Designing a nanobody against a cyanobacterial sliding clamp protein

The target is a DNA polymerase III beta sliding clamp C-terminal domain-containing protein from Cyanophyceae.

Target sequence: MIPKQSETSFSIDRLCLLSAIERVALLSAKESRMVKISIGQKNLTVSTEGKDIGSGKESVEIESLEGEPMDLAFNIKYLTDILRTTGSSKVCFLANKPLSPVIVRPDGAEKTIFLVVPMQPRA

Starting nanobody, numbered sequentially like the target: QVQLVESGGGLVQSGDSLRLSCTASGRTAPIAEMGWYRQAPGKRRELVADIDLYGSPLYADSVKGRFTISRDNTKDTVYLQMNSLKPEDTAVYYCNANFVGDPNQYWGKGTQVTVSS

The structures and binding effects described here, however plausible, are computed and have not been measured.

Step 1 changes G to D at position 55, S to D at position 56 and G to E at position 101. The binding outlook is likely positive. In CDR2, D56 keeps the serine's hydrogen bonds to target R33 and N75 and adds a salt bridge to target K77, so its negative charge appears to suit this basic patch. Position 55 has no steady contact before or after. In CDR3, E101 trades the glycine's backbone hydrogen bond with target L99 for a hydrogen bond to target S100 and packing against S100 and P101. The three mutations are carried forward together as the baseline.

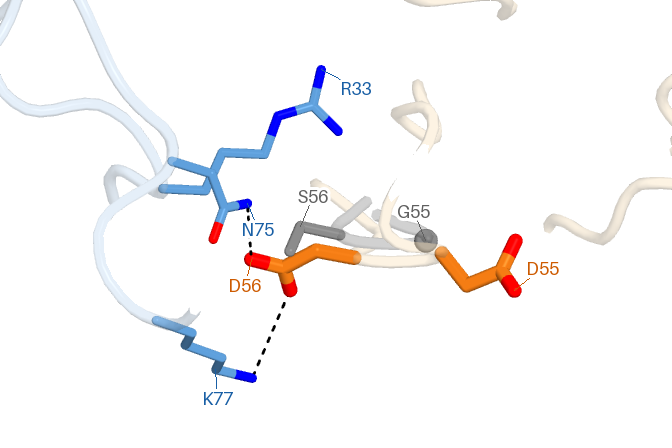
Binder S56D and G55D with target R33, N75 and K77, showing old side chains in gray, new ones in orange and target residues in blue. The close-ups each come from a single predicted structure, whose polar contacts are dashed; the text counts only contacts that most of the models share.

Step 2 changes A to N at position 32, E to T at position 33 and N to Y at position 98, and is predicted to enhance binding. In CDR1, N32 hydrogen-bonds to the backbone of target P118, where alanine had no steady contact. In CDR3, the larger Y98 rests against target Q120, which asparagine only grazed. T33 gives up the glutamate's salt bridges to target R33 and R122, a loss the combination evidently tolerates. This becomes the baseline.

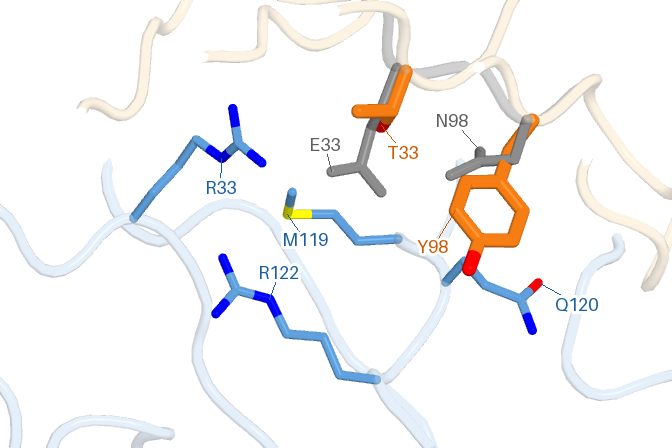
Binder E33T and N98Y with target R33, M119, Q120 and R122.

Step 3 changes I to A at position 51, D to Q at position 56 and E to Y at position 101. Modelled binding falls far below the baseline, and no reliable complex emerges. Glutamine cannot make a salt bridge to target K77, and tyrosine may fit poorly beside target S100. I51 hardly reaches the target, but shrinking it could loosen CDR2. The baseline stays.

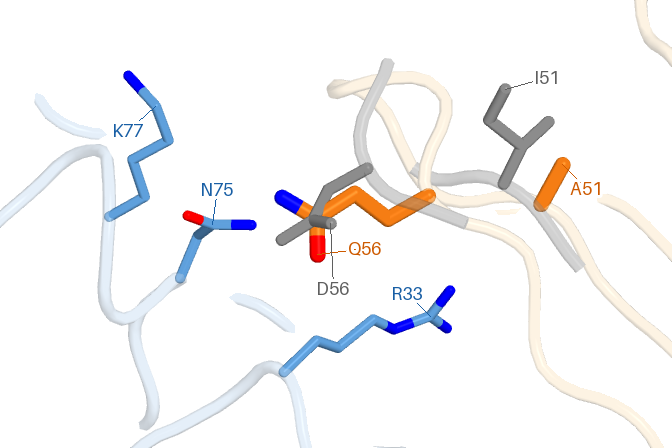
Binder D56Q and I51A with target R33, N75 and K77.

Step 4 changes Y to M at position 54, L to D at position 58 and Y to Q at position 98. The binding outlook is strongly negative, with the nanobody's placement uncertain. In the baseline, Y54 lies against target N75 and Y78 and hydrogen-bonds to the backbone of target V117. Methionine has neither its ring nor its hydroxyl. The packing of Y98 is also at stake, while L58 only brushes the target. The mutations are dropped.

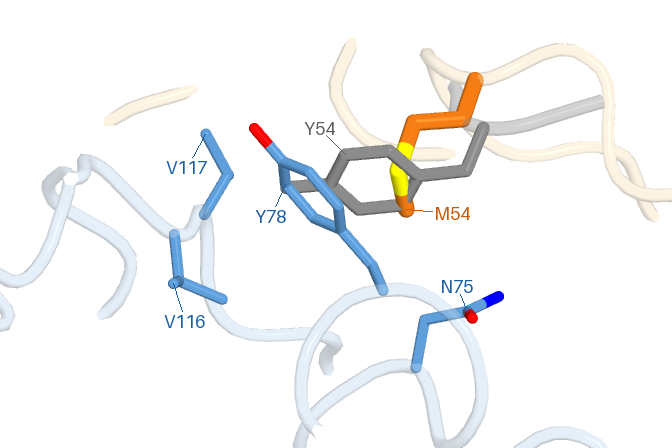
Binder Y54M with target N75, Y78, V116 and V117.

Step 5 pairs Y to M at position 54 with P to L at position 103. The prediction is greatly reduced binding, without a dependable structure. A second loss with M54 strengthens the case for tyrosine. However, P103 sits against target L99 and probably stiffens CDR3, so its replacement could also matter. Neither mutation is kept.

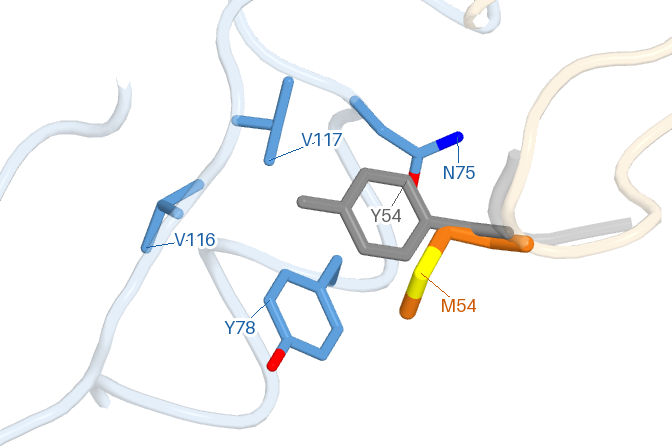
Binder Y54M, laid onto the baseline pose, with target N75, Y78, V116 and V117.

Step 6 changes D to Y at position 56, Y to I at position 98 and D to T at position 102. Modelled binding moves sharply downward, and the arrangement is unresolved. A bulky, neutral ring replaces the carboxylate beside target K77, and a shorter, branched side chain replaces the ring against target Q120. Either could be costly, whereas D102 has only marginal contacts to lose. The baseline holds.

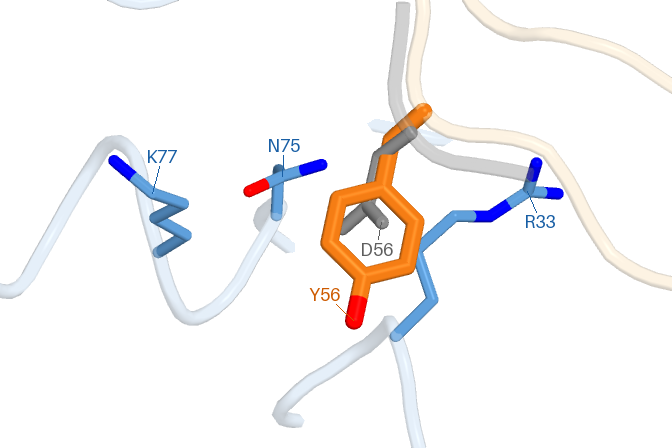
Binder D56Y with target R33, N75 and K77.

Step 7 changes P to W at position 57 and E to F at position 101. The outlook for binding is very poor, with no trustworthy complex. Phenylalanine's side chain cannot hydrogen-bond to target S100 as glutamate does. P57 scarcely meets target R33, but exchanging a rigid proline for a large ring may disturb its CDR2 neighbors. Both mutations are discarded.

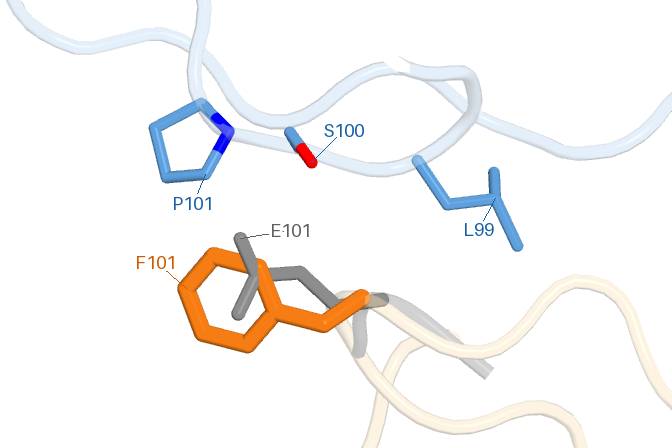
Binder E101F with target L99, S100 and P101.

Step 8 changes D to S at position 52, D to W at position 56 and L to W at position 58. It is predicted to weaken binding greatly, and the model finds no convincing placement. Baseline D52 forms a salt bridge with target R33, hydrogen-bonds to N75 and packs against M119. Removing it along with D56 strips two negative charges from a basic site, which the tryptophans may also crowd. The baseline is unchanged.

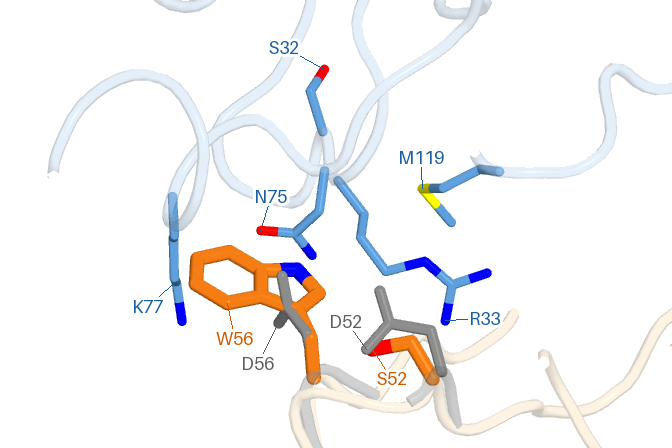
Binder D56W and D52S, laid onto the baseline pose, with target S32, R33, N75, K77 and M119.

Step 9 changes D to E at position 50 and V to P at position 100. Modelled binding drops steeply, leaving no reliable structure. Glutamate keeps the charge that pairs with target R33, but its extra length may spoil the geometry. Proline may bend CDR3 where valine rests against target V117. The two effects cannot be separated, and neither mutation is retained.

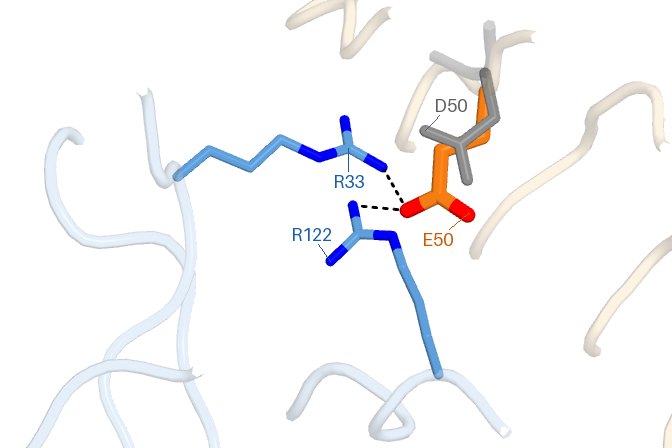
Binder D50E with target R33 and R122.

Step 10 changes N to I at position 32 and P to H at position 103. The binding outlook is markedly negative, and the complex is uncertain. Isoleucine has no polar group to bond with the backbone of target P118, and histidine is more polar and flexible than the proline against target L99. The baseline remains.

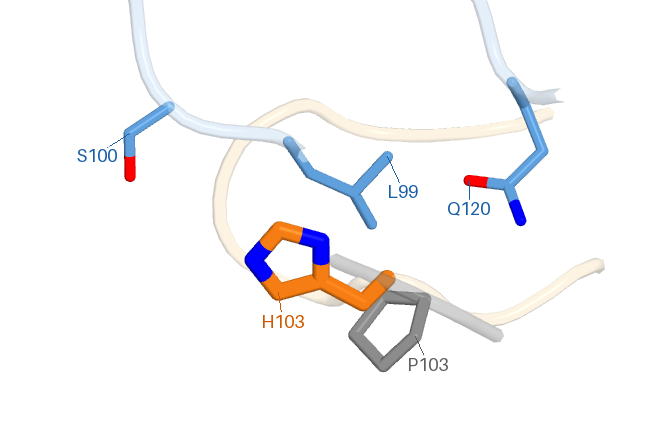
Binder P103H, laid onto the baseline pose, with target L99, S100 and Q120.

Step 11 changes D to R at position 52, L to V at position 53 and D to G at position 56. The prediction is much weaker binding, in a shifted pose. R52 finds a salt bridge with target E49 and hydrogen bonds to target S32 and Q120, but lies near the like charge of target R122. V53 and G56 make only glancing contact. Binder D50, Y54 and E101 lose their bonds to target R33, V117 and S100, respectively. The new contacts apparently cannot replace the old network, and the variant is set aside.

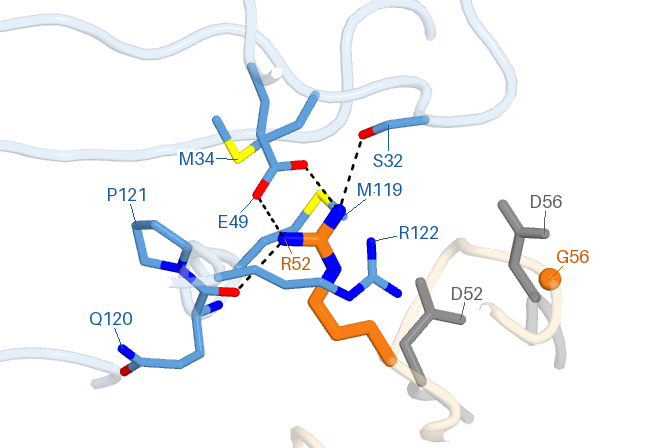
Binder D52R and D56G, with the old binder laid onto the new pose, beside target S32, M34, E49, M119, Q120, P121 and R122.

Step 12 changes D to T at position 52, Y to M at position 54 and D to N at position 56. Modelled binding ends far below the baseline, with no settled placement. Threonine and asparagine can still form hydrogen bonds, but not salt bridges to target R33 and K77. Because Y54 is replaced too, charge alone cannot be blamed. None is carried forward.

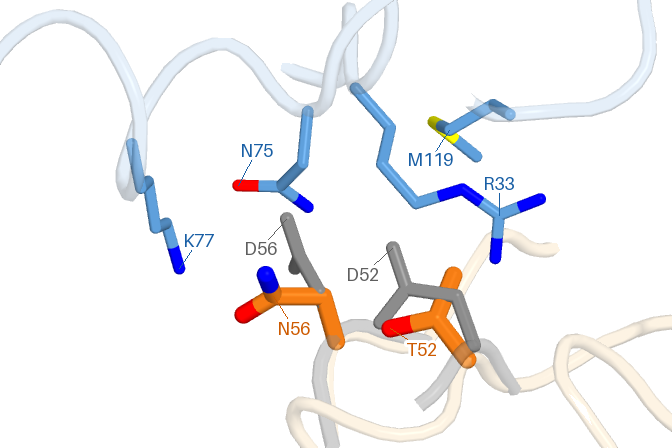
Binder D52T and D56N, laid onto the baseline pose, with target R33, N75, K77 and M119.

Step 13 changes Y to H at position 98, V to T at position 100 and P to I at position 103. The binding outlook is likely negative. H98 still packs against target Q120, but T100 and I103 only skim target V117 and L99. Looser nonpolar packing along CDR3 is a plausible cause, and the baseline stays.

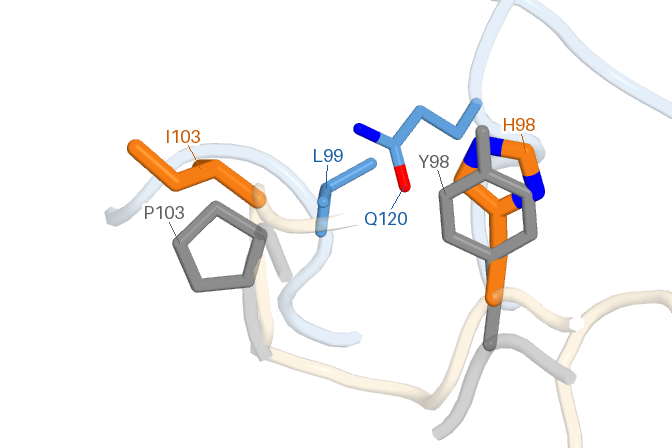
Binder P103I and Y98H with target L99 and Q120.

Step 14 changes L to I at position 53 and N to K at position 104, and is predicted to improve binding. I53 packs against target V117 as leucine did, and position 104 has no steady contact either way, so their own contacts do not explain the gain. Elsewhere, binder Y98 gains a hydrogen bond to the backbone of target Q120, and E101 a backbone hydrogen bond with target L99, suggesting a slightly better seating of CDR3. This is the new baseline.

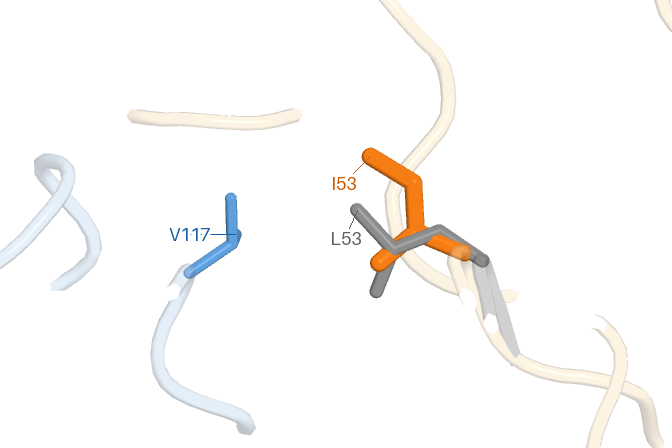
Binder L53I with target V117.

Step 15 changes N to R at position 32, L to I at position 58 and Y to S at position 98. Modelled binding falls sharply, and no credible complex forms. Arginine may be too long to copy the bond from N32 to target P118, and serine is probably too small to cover target Q120. Isoleucine also reshapes a side chain now resting on target R33. The mutations are dropped.

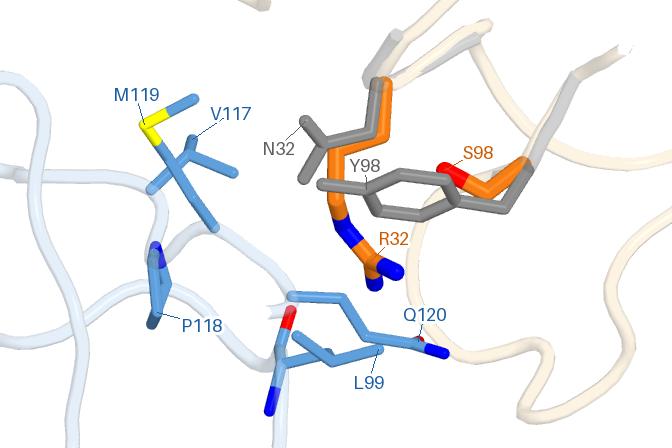
Binder N32R and Y98S, laid onto the baseline pose, with target L99, V117, P118, M119 and Q120.

Step 16 changes D to S at position 56, Y to R at position 98 and K to N at position 104. The binding outlook is unfavorable. S56 keeps the hydrogen bonds to target R33 and N75 but loses target K77, consistent with a benefit from the aspartate's charge. R98 still engages target Q120 and N104 has no steady contact, while binder E101 and P103 lose backbone hydrogen bonds to target L99 and Q120. The baseline holds.

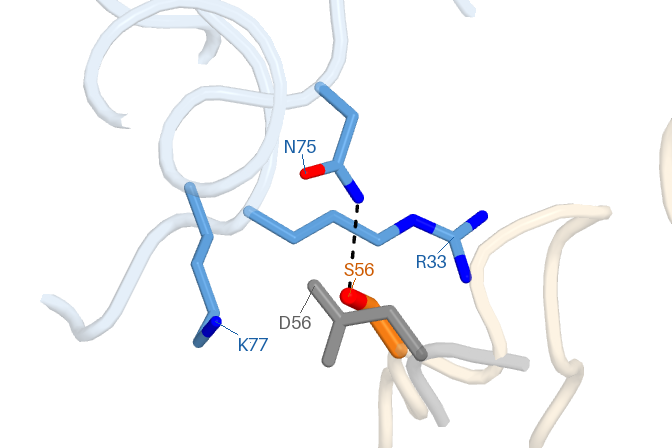
Binder D56S with target R33, N75 and K77.

Step 17 changes D to T at position 52, D to M at position 56 and D to S at position 102. It is predicted to reduce binding greatly, with no dependable structure. D102 hardly contacts the target, so the likelier cause is losing the two aspartates around target R33, N75 and K77. The variant is not kept.

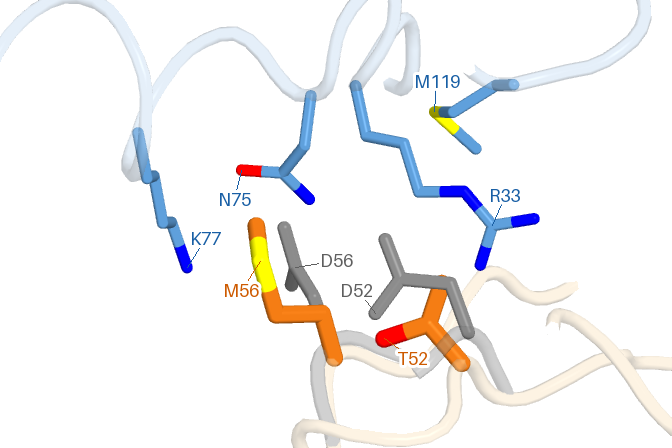
Binder D56M and D52T, laid onto the baseline pose, with target R33, N75, K77 and M119.

The best design is the baseline from step 14, which combines the mutations of steps 1, 2 and 14. Its predicted binding is far better than the starting nanobody's, and its interface is modelled with confidence.

Final sequence: QVQLVESGGGLVQSGDSLRLSCTASGRTAPINTMGWYRQAPGKRRELVADIDIYDDPLYADSVKGRFTISRDNTKDTVYLQMNSLKPEDTAVYYCNAYFVEDPKQYWGKGTQVTVSS

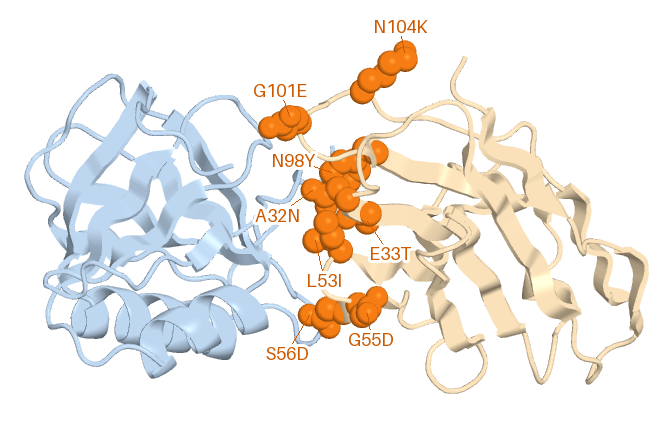
The whole final complex, with the target pale blue, the binder pale orange and side chains that differ from the start as orange spheres.

Against this target, the predictions favor short acidic side chains in CDR2. Binder D50 pairs with target R33 and R122, D52 and D56 hydrogen-bond to target N75, and D56 pairs with target K77. Beside them, binder Y54 supplies a ring against target N75 and Y78 and a hydrogen bond to the V117 backbone. In the framework, the unchanged L47 and K64 meet target R122 and E31.

Along the rest of the site, the predictions favor compact nonpolar side chains, with binder I53 and V100 on target V117, L58 on R33 and P103 on L99. They also favor hydrogen-bonding partners for the target's loops: binder N32 for P118, Y98 for Q120 and E101 for L99 and S100.

The changes to avoid are removing the negative charge at binder position 52 or 56, putting methionine at 54 or an aromatic ring at 101, and replacing N32, Y98 or P103. Every step changes several residues at once, so these preferences are inferred from combinations and none is established for a single mutation.